# Antibody substitutions at the surface of NtrC

The target is the response regulatory domain of NtrC, a DNA-binding transcriptional regulator from Bradyrhizobium sp.

Target sequence: SILVADDDTAIRTVLNQALSRAGYEVRLTGNAATLWRWVSQGEGDLVITDVVMPDENAFDLLPRIKKMRPNLPVIVMSAQNTFMTAIRPSERGAYEYLPKPFDLKELITIVGRAL

Starting antibody Fv: VH: EVQLQESGPSLVKPSQTLSLTCSVTGDSITSNFWSWIRKFPGNKLEYMGYISFDGVIYYHPSLKSRISITRDTSKNQYYLQLNSVTTEDTATYYCARIPLDYWGQGTSVTVSS VL: DIVLTQSPATLSVTPGDSVSLSCRASQSVNRYLHWYQQKSHESPRLLIKYATKLESGIPSRFSGSGSGTDFTLSINSVETEDFGMYFCQQDFPDPLTFGGGTKLEIK

In silico complex, binder last:
């Protein structure tokens, strides 16, 4: 199953449709607290999260995820490419950074590789 | 055995703050997720929010402006505060461990002048 | 919020009857649907988790089925101790929501 966190309803809808069409079970939330709860309870085989959420950003959440579940791949979506190019995904425990807007075909490819 | 016990006043006046305590035995509140749920007259259940083992808080969006959930790990207790209550907040309040496998006995709270 | 609609509101039966209680979700909750029993003056008791998994200590006459939006709790040969309220609850996204309940009462 895939855990998706993004406070943008349109993005959640698009991801739900694309990932479900590709055959994945998807669980979606608009906030970091719910994502953290799912991860802490052992849910999910992959995380896709936005950097900016109303309660917490992914850069604060990612170290906690990796400490608890070091083998859980996390894909981080970001609109700010300049900041992201200074930090490699593996240095913060992320499997991949994905700039917004992103290609859904590319996302599905990355998801398949991460799983 | 995990046990949860609610405590607090049974009567609160409108516009005041409702304050409840959940005392937990048989488990540490620094593990798992700890929630508040209420049951209105007419048997409608409403999930209010939780506090996690590491202090992360979630509130139901409809209550976000009035609710506070806190804890004291040294007492193994967590707390509910609901501000500016009205008669519509009259309910039985439960504390419960997520995934809602252990519940307290419930405490009846009436909001009345 | 996901709305869970339970039907019927009240079900009157004789001990020994077999019954089915319905829970319908306003949008898919996949398998993340749970069933609880609450008797008068008691706290809720978890019966079925993840739509179909019987909780430890719950009699085998209880079973759950369904996925997505339509779920059923079945009680095979109702016993006198089974009368009370039954609630479904979803945990697919926050906030967690409950159905309005079905009252199972003696005829």

The site spans a helix carrying A33, T34, W36, R37 and S40, a strand carrying R27, nearby loops, and helical residues R64 and M68. Target residues have no prefix, while H: and L: mark the antibody's heavy and light chains, each numbered sequentially.

All structures and binding effects here come from prediction, not laboratory measurement. Each mutant is built on and compared with the current lead, initially the starting Fv.

## L:D94E and L:L96E

In CDR-L3, L:D94 packs against and hydrogen-bonds to T34 and forms a salt bridge with R37, which L:L96 grazes. What do two glutamates do to the interaction?

Result: They loosen it greatly in the prediction. No reliable pose emerges, so extra negative charge near R37 is evidently not enough.

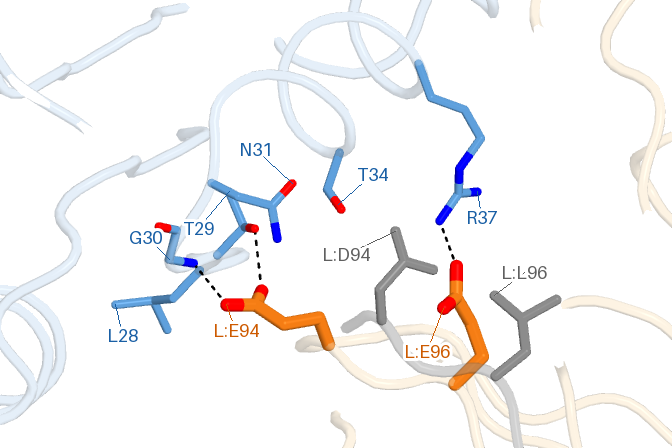
L:D94E and L:L96E near T34 and R37, with old side chains gray, new ones orange and target residues blue. Here and below, any dashes link polar atoms that lie close in one sampled model; the text goes by what most predictions agree on, which may be fewer bonds.

## L:F92D

L:F92 in CDR-L3 lies against R27 and hydrogen-bonds to it through the backbone. Is aspartate a keep, a cut or indifferent?

Result: Indifferent; predicted binding is flat. A salt bridge to R27 replaces the old contacts, apparently an even trade.

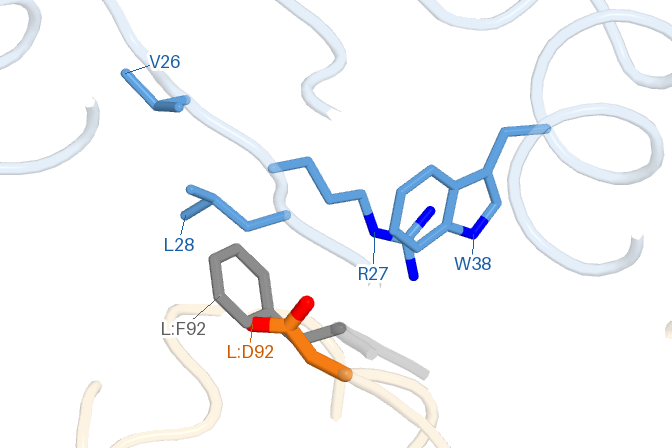
L:F92D beside V26, R27 and L28.

## H:F33E and L:P93I

H:F33 in CDR-H1 packs against R37 and S40, while L:P93 in CDR-L3 brushes L28 and W38. Does binding drop in this mutant?

Result: Yes, predicted binding drops steeply, with no dependable pose. Lost aromatic packing or a reshaped CDR-L3 could be responsible.

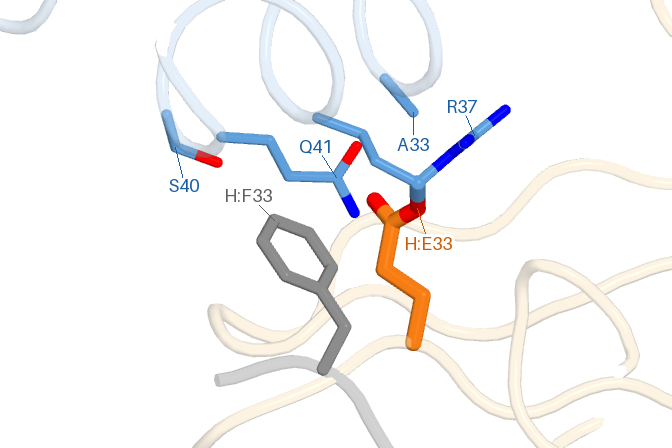
H:F33E beside R37 and S40.

## L:N30Q

L:N30 in CDR-L1 makes only glancing contact with E25. How does glutamine look for binding?

Result: Promising; predicted binding improves, and this mutant becomes the current lead. L:Q30 hydrogen-bonds to the backbone of V26, probably because its longer side chain can reach the strand. L:Y32 loses its hydrogen bond to E25.

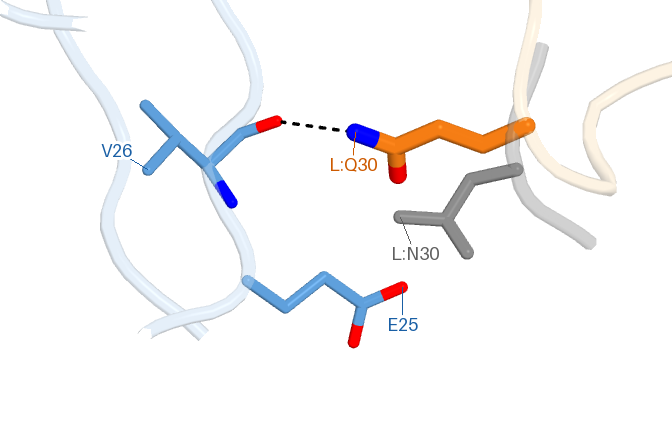
L:N30Q beside E25 and V26.

## H:F53M and L:D94E

H:F53 in CDR-H2 rests on W36, S40 and M68. L:D94 now hydrogen-bonds to N31 as well as engaging T34 and R37. Will this mutant bind worse?

Result: Yes, far worse by prediction, and it cannot be placed reliably. Methionine lacks a flat ring and glutamate may overshoot its partners, but their effects cannot be separated.

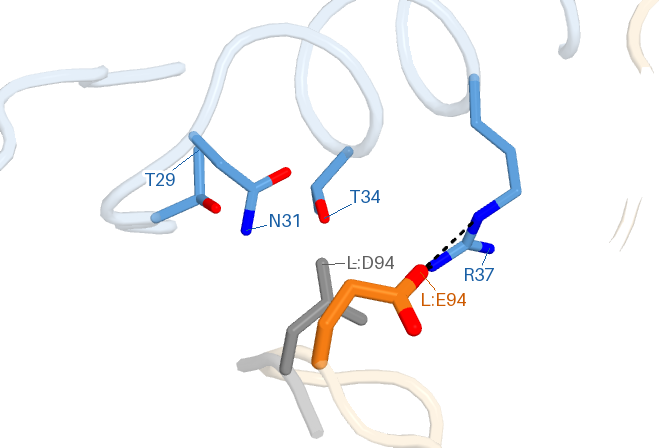
L:D94E among T29, N31, T34 and R37.

## H:F33G and L:F92R

H:F33 covers R37 and S40, and L:F92 lies against R27. Do glycine and arginine improve complementarity?

Result: No, modelled binding worsens sharply, leaving no trustworthy pose. Glycine removes a packing surface, and arginine may repel R27.

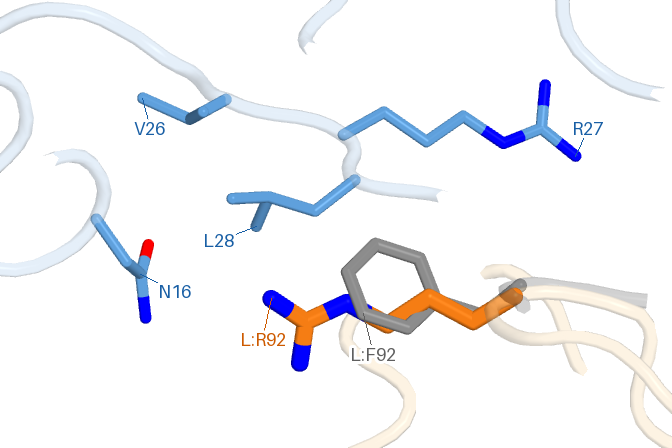
L:F92R near R27, laid onto the earlier design's pose.

## L:L96I

L:L96 sits at the fringe of R37. What does its isomer, isoleucine, do to the interaction?

Result: Nothing notable; the predicted interaction holds, and the current lead stays. Isoleucine grazes R37 much as leucine does, while H:F53 loses its packing against S40.

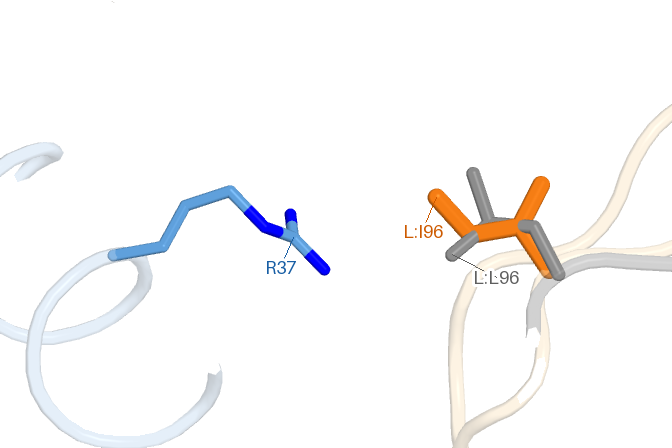
L:L96I beside R37.

## L:D91Y and L:D94S

In CDR-L3, L:D91 holds R27 by a salt bridge and a backbone hydrogen bond, while L:D94 engages N31, T34 and R37. Keep, cut or indifferent?

Result: Cut; predicted binding is much worse, and the pose is uncertain. Removing two carboxylates that face arginines plausibly hurts, as might the bulk of tyrosine.

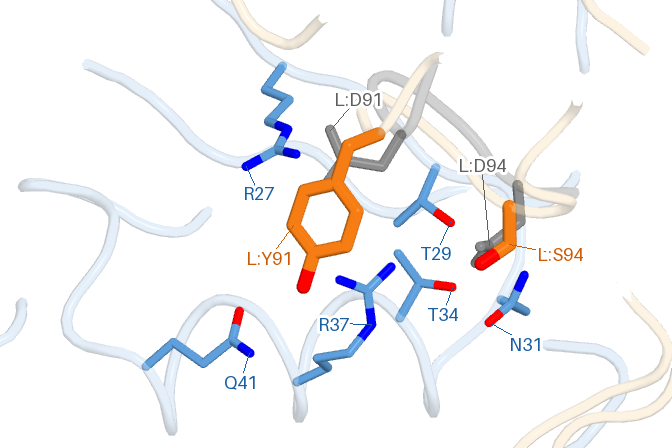
L:D91Y and L:D94S near R27, T34 and R37, laid onto the earlier design's pose.

## L:Y32H

L:Y32 in CDR-L1 packs against R27. Does binding drop with histidine?

Result: Yes, it falls heavily in the prediction, with no convincing pose. This single substitution suggests that the larger, electron-rich tyrosine ring suits the arginine much better than imidazole does.

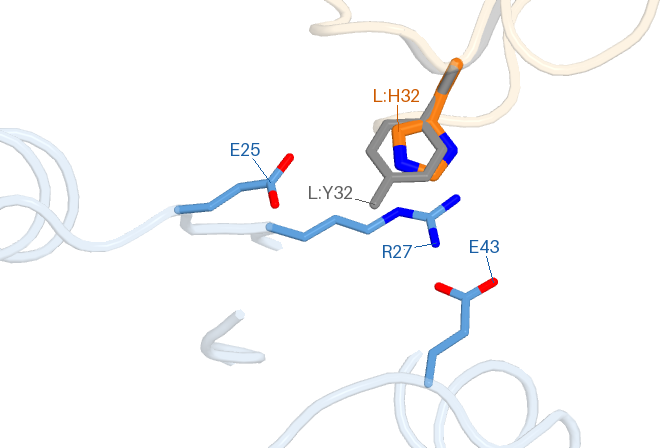
L:Y32H near E25, R27 and E43, laid onto the earlier design's pose.

## L:Q30F and L:D94E

L:Q30 hydrogen-bonds to the V26 backbone, and L:D94 contacts N31, T34 and R37. How does this pair look?

Result: Poor; predicted binding deteriorates badly, and no reliable pose appears. Phenylalanine cannot supply the glutamine's hydrogen bond, although L:D94E also appears in earlier mutants that fare as badly.

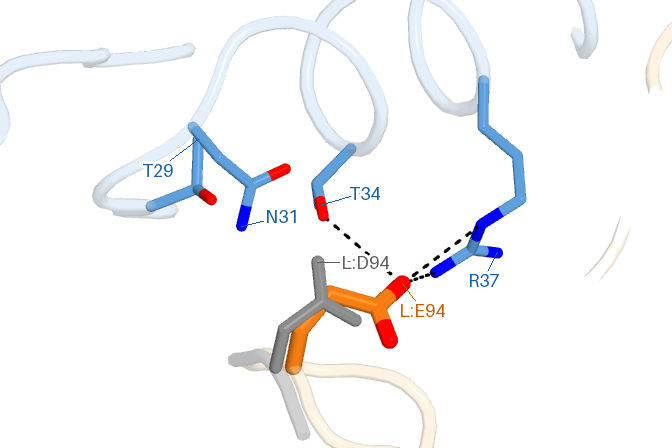
L:D94E near N31, T34 and R37.

## L:D94R and L:L96F

L:D94 pairs with R37 and bonds to N31 and T34, while L:L96 only skims R37. Will this mutant bind worse?

Result: Yes, it is predicted to bind far worse and has no dependable placement. Reversing the charge beside R37 may cause repulsion, and both larger side chains could crowd the helix.

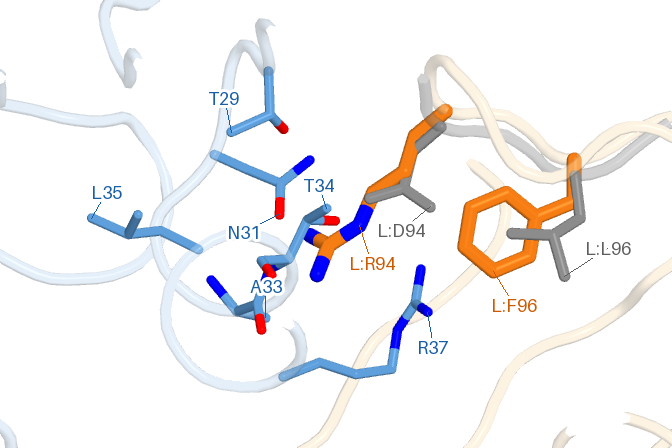
L:D94R and L:L96F near T34 and R37, laid onto the earlier design's pose.

## H:I98S

H:I98 in CDR-H3 packs against R37. Does serine improve complementarity?

Result: No, computed binding worsens. Serine gains a hydrogen bond to Q41, which apparently does not repay the lost nonpolar packing against the arginine.

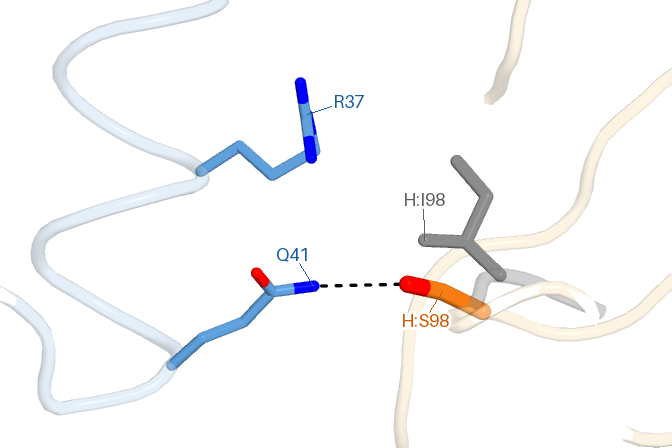
H:I98S beside R37 and Q41.

## H:F33L and H:Y50G

H:F33 and H:Y50, the latter in CDR-H2, both press on R37. H:F33 also touches S40, and H:Y50 hydrogen-bonds to the A33 backbone. What do leucine and glycine do to the interaction?

Result: They loosen it severely in the model, which finds no credible pose. Stripping both rings from around R37 is a likely cause, with neither loss isolated.

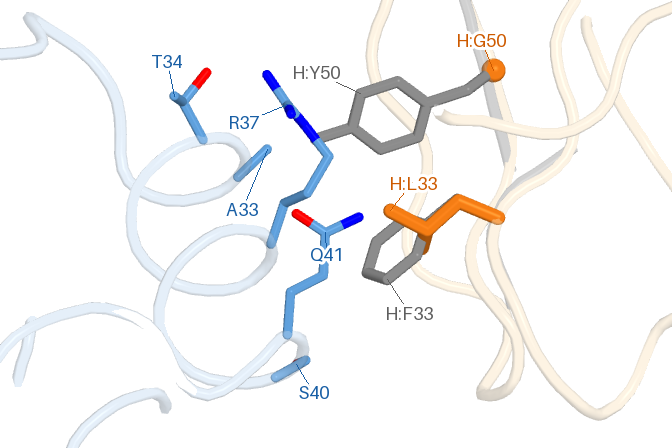
H:F33L and H:Y50G near A33, R37 and S40, laid onto the earlier design's pose.

## L:P93G and L:L96I

L:P93 lightly touches L28, and L:L96 lightly touches R37. Keep, cut or indifferent?

Result: Keep; predicted binding improves, and this mutant becomes the current lead. Glycine makes no steady contact and isoleucine still grazes R37, but H:Y50 gains a hydrogen bond to R37 and L:Y32 gains one to E43. The L:D91 salt bridge to R27 disappears, as does packing of H:F53 on S40 and H:Y58 on N31.

Because L:L96I alone is neutral, the gain probably comes from L:P93G or the combination. A more flexible loop may let the interface settle differently.

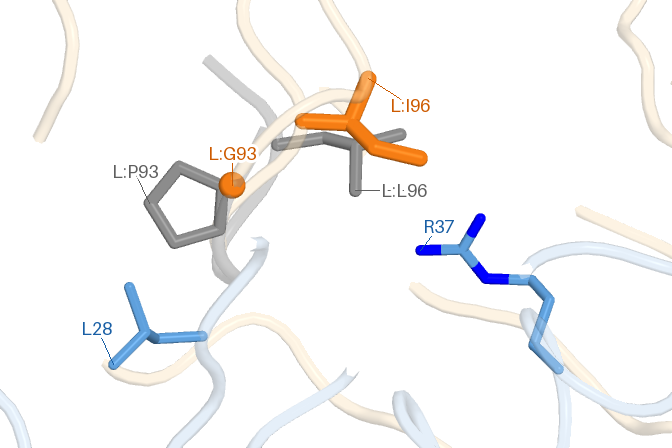
L:P93G and L:L96I near L28 and R37.

## H:F33W and L:D94S

H:F33 packs against R37 and S40. L:D94 now hydrogen-bonds to T29, N31 and T34 and packs against T34. Does binding drop?

Result: Yes, predicted binding drops greatly. Tryptophan extends the packing to Q41, and H:F53 and H:Y58 regain their contacts with S40 and N31. Serine keeps the bonds to T29 and N31 but loses T34, and L:R31 loses its salt bridge with E25. These polar losses may outweigh the added packing, though either substitution could be responsible.

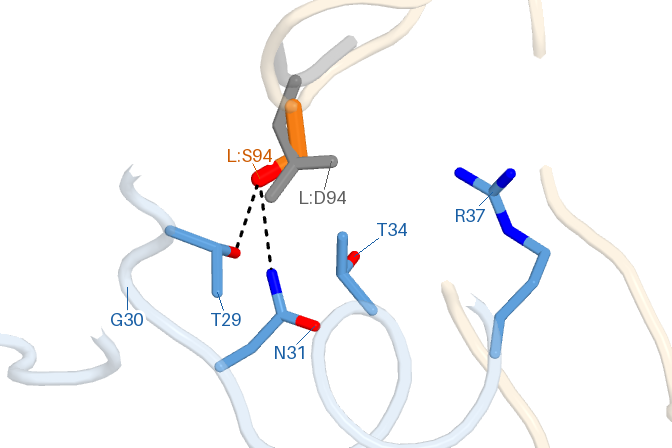
L:D94S beside T29, N31 and T34.

## L:Y50F

L:Y50 in CDR-L2 just reaches E43. How does removing its hydroxyl look for binding?

Result: Unremarkable, with predicted binding about unchanged, so the current lead stays. Phenylalanine makes no steady contact, suggesting that the original contributes little.

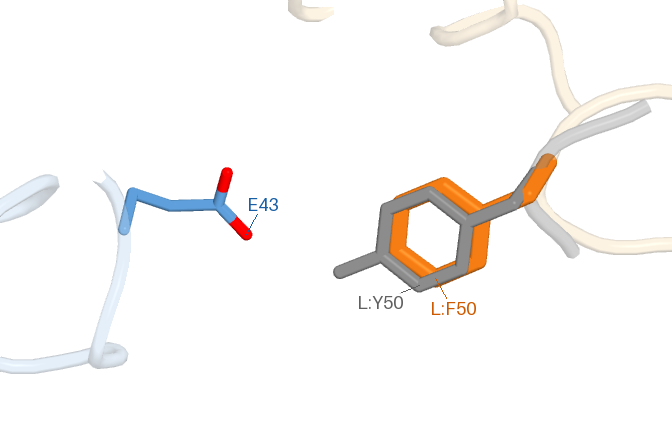
L:Y50F near E43.

## The resulting design and what NtrC favors

The best design carries L:N30Q, L:P93G and L:L96I. It is predicted to bind far better than the starting Fv, with moderate confidence in the modelled interface.

Final sequence: VH: EVQLQESGPSLVKPSQTLSLTCSVTGDSITSNFWSWIRKFPGNKLEYMGYISFDGVIYYHPSLKSRISITRDTSKNQYYLQLNSVTTEDTATYYCARIPLDYWGQGTSVTVSS VL: DIVLTQSPATLSVTPGDSVSLSCRASQSVQRYLHWYQQKSHESPRLLIKYATKLESGIPSRFSGSGSGTDFTLSINSVETEDFGMYFCQQDFGDPITFGGGTKLEIK

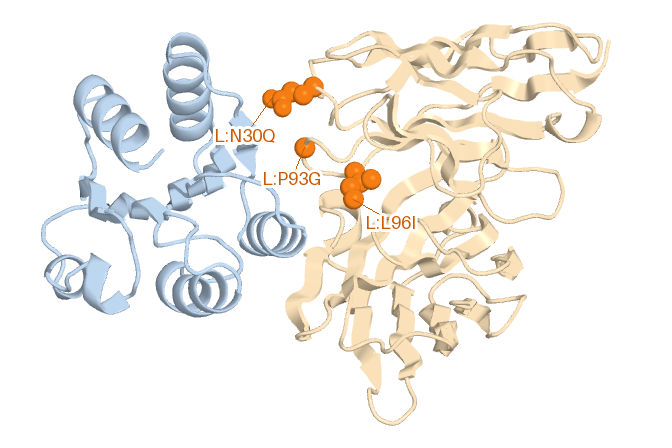
The final complex, with the target pale blue, the antibody pale orange and substituted side chains as orange spheres.

On the helix, the predictions favor aromatic rings at H:F33 and H:Y50 around R37, and isoleucine over serine at H:I98. H:F53 and H:V56 pack against W36, while H:D54 bonds to W36 and pairs with R64. Support for these CDR-H2 residues and H:F33 comes from contacts or paired substitutions only.

Along the strand, the predictions favor tyrosine at L:Y32 against R27, glutamine at L:Q30 reaching the V26 backbone, and a positive L:R31 opposite E25. L:D91 supplies a backbone hydrogen bond to R27. Glycine at L:G93 is favored alongside L:I96.

Aspartate is the safest choice at L:D94, facing T29, N31 and T34. Every mutant replacing it is predicted to bind far worse, although each carries a second substitution.

The models tolerate L:F92D, L:L96I and L:Y50F. They argue against removing the rings that pack on R27 and R37 together with other changes, against histidine in place of L:Y32, and, more tentatively, against placing positive charge beside either arginine.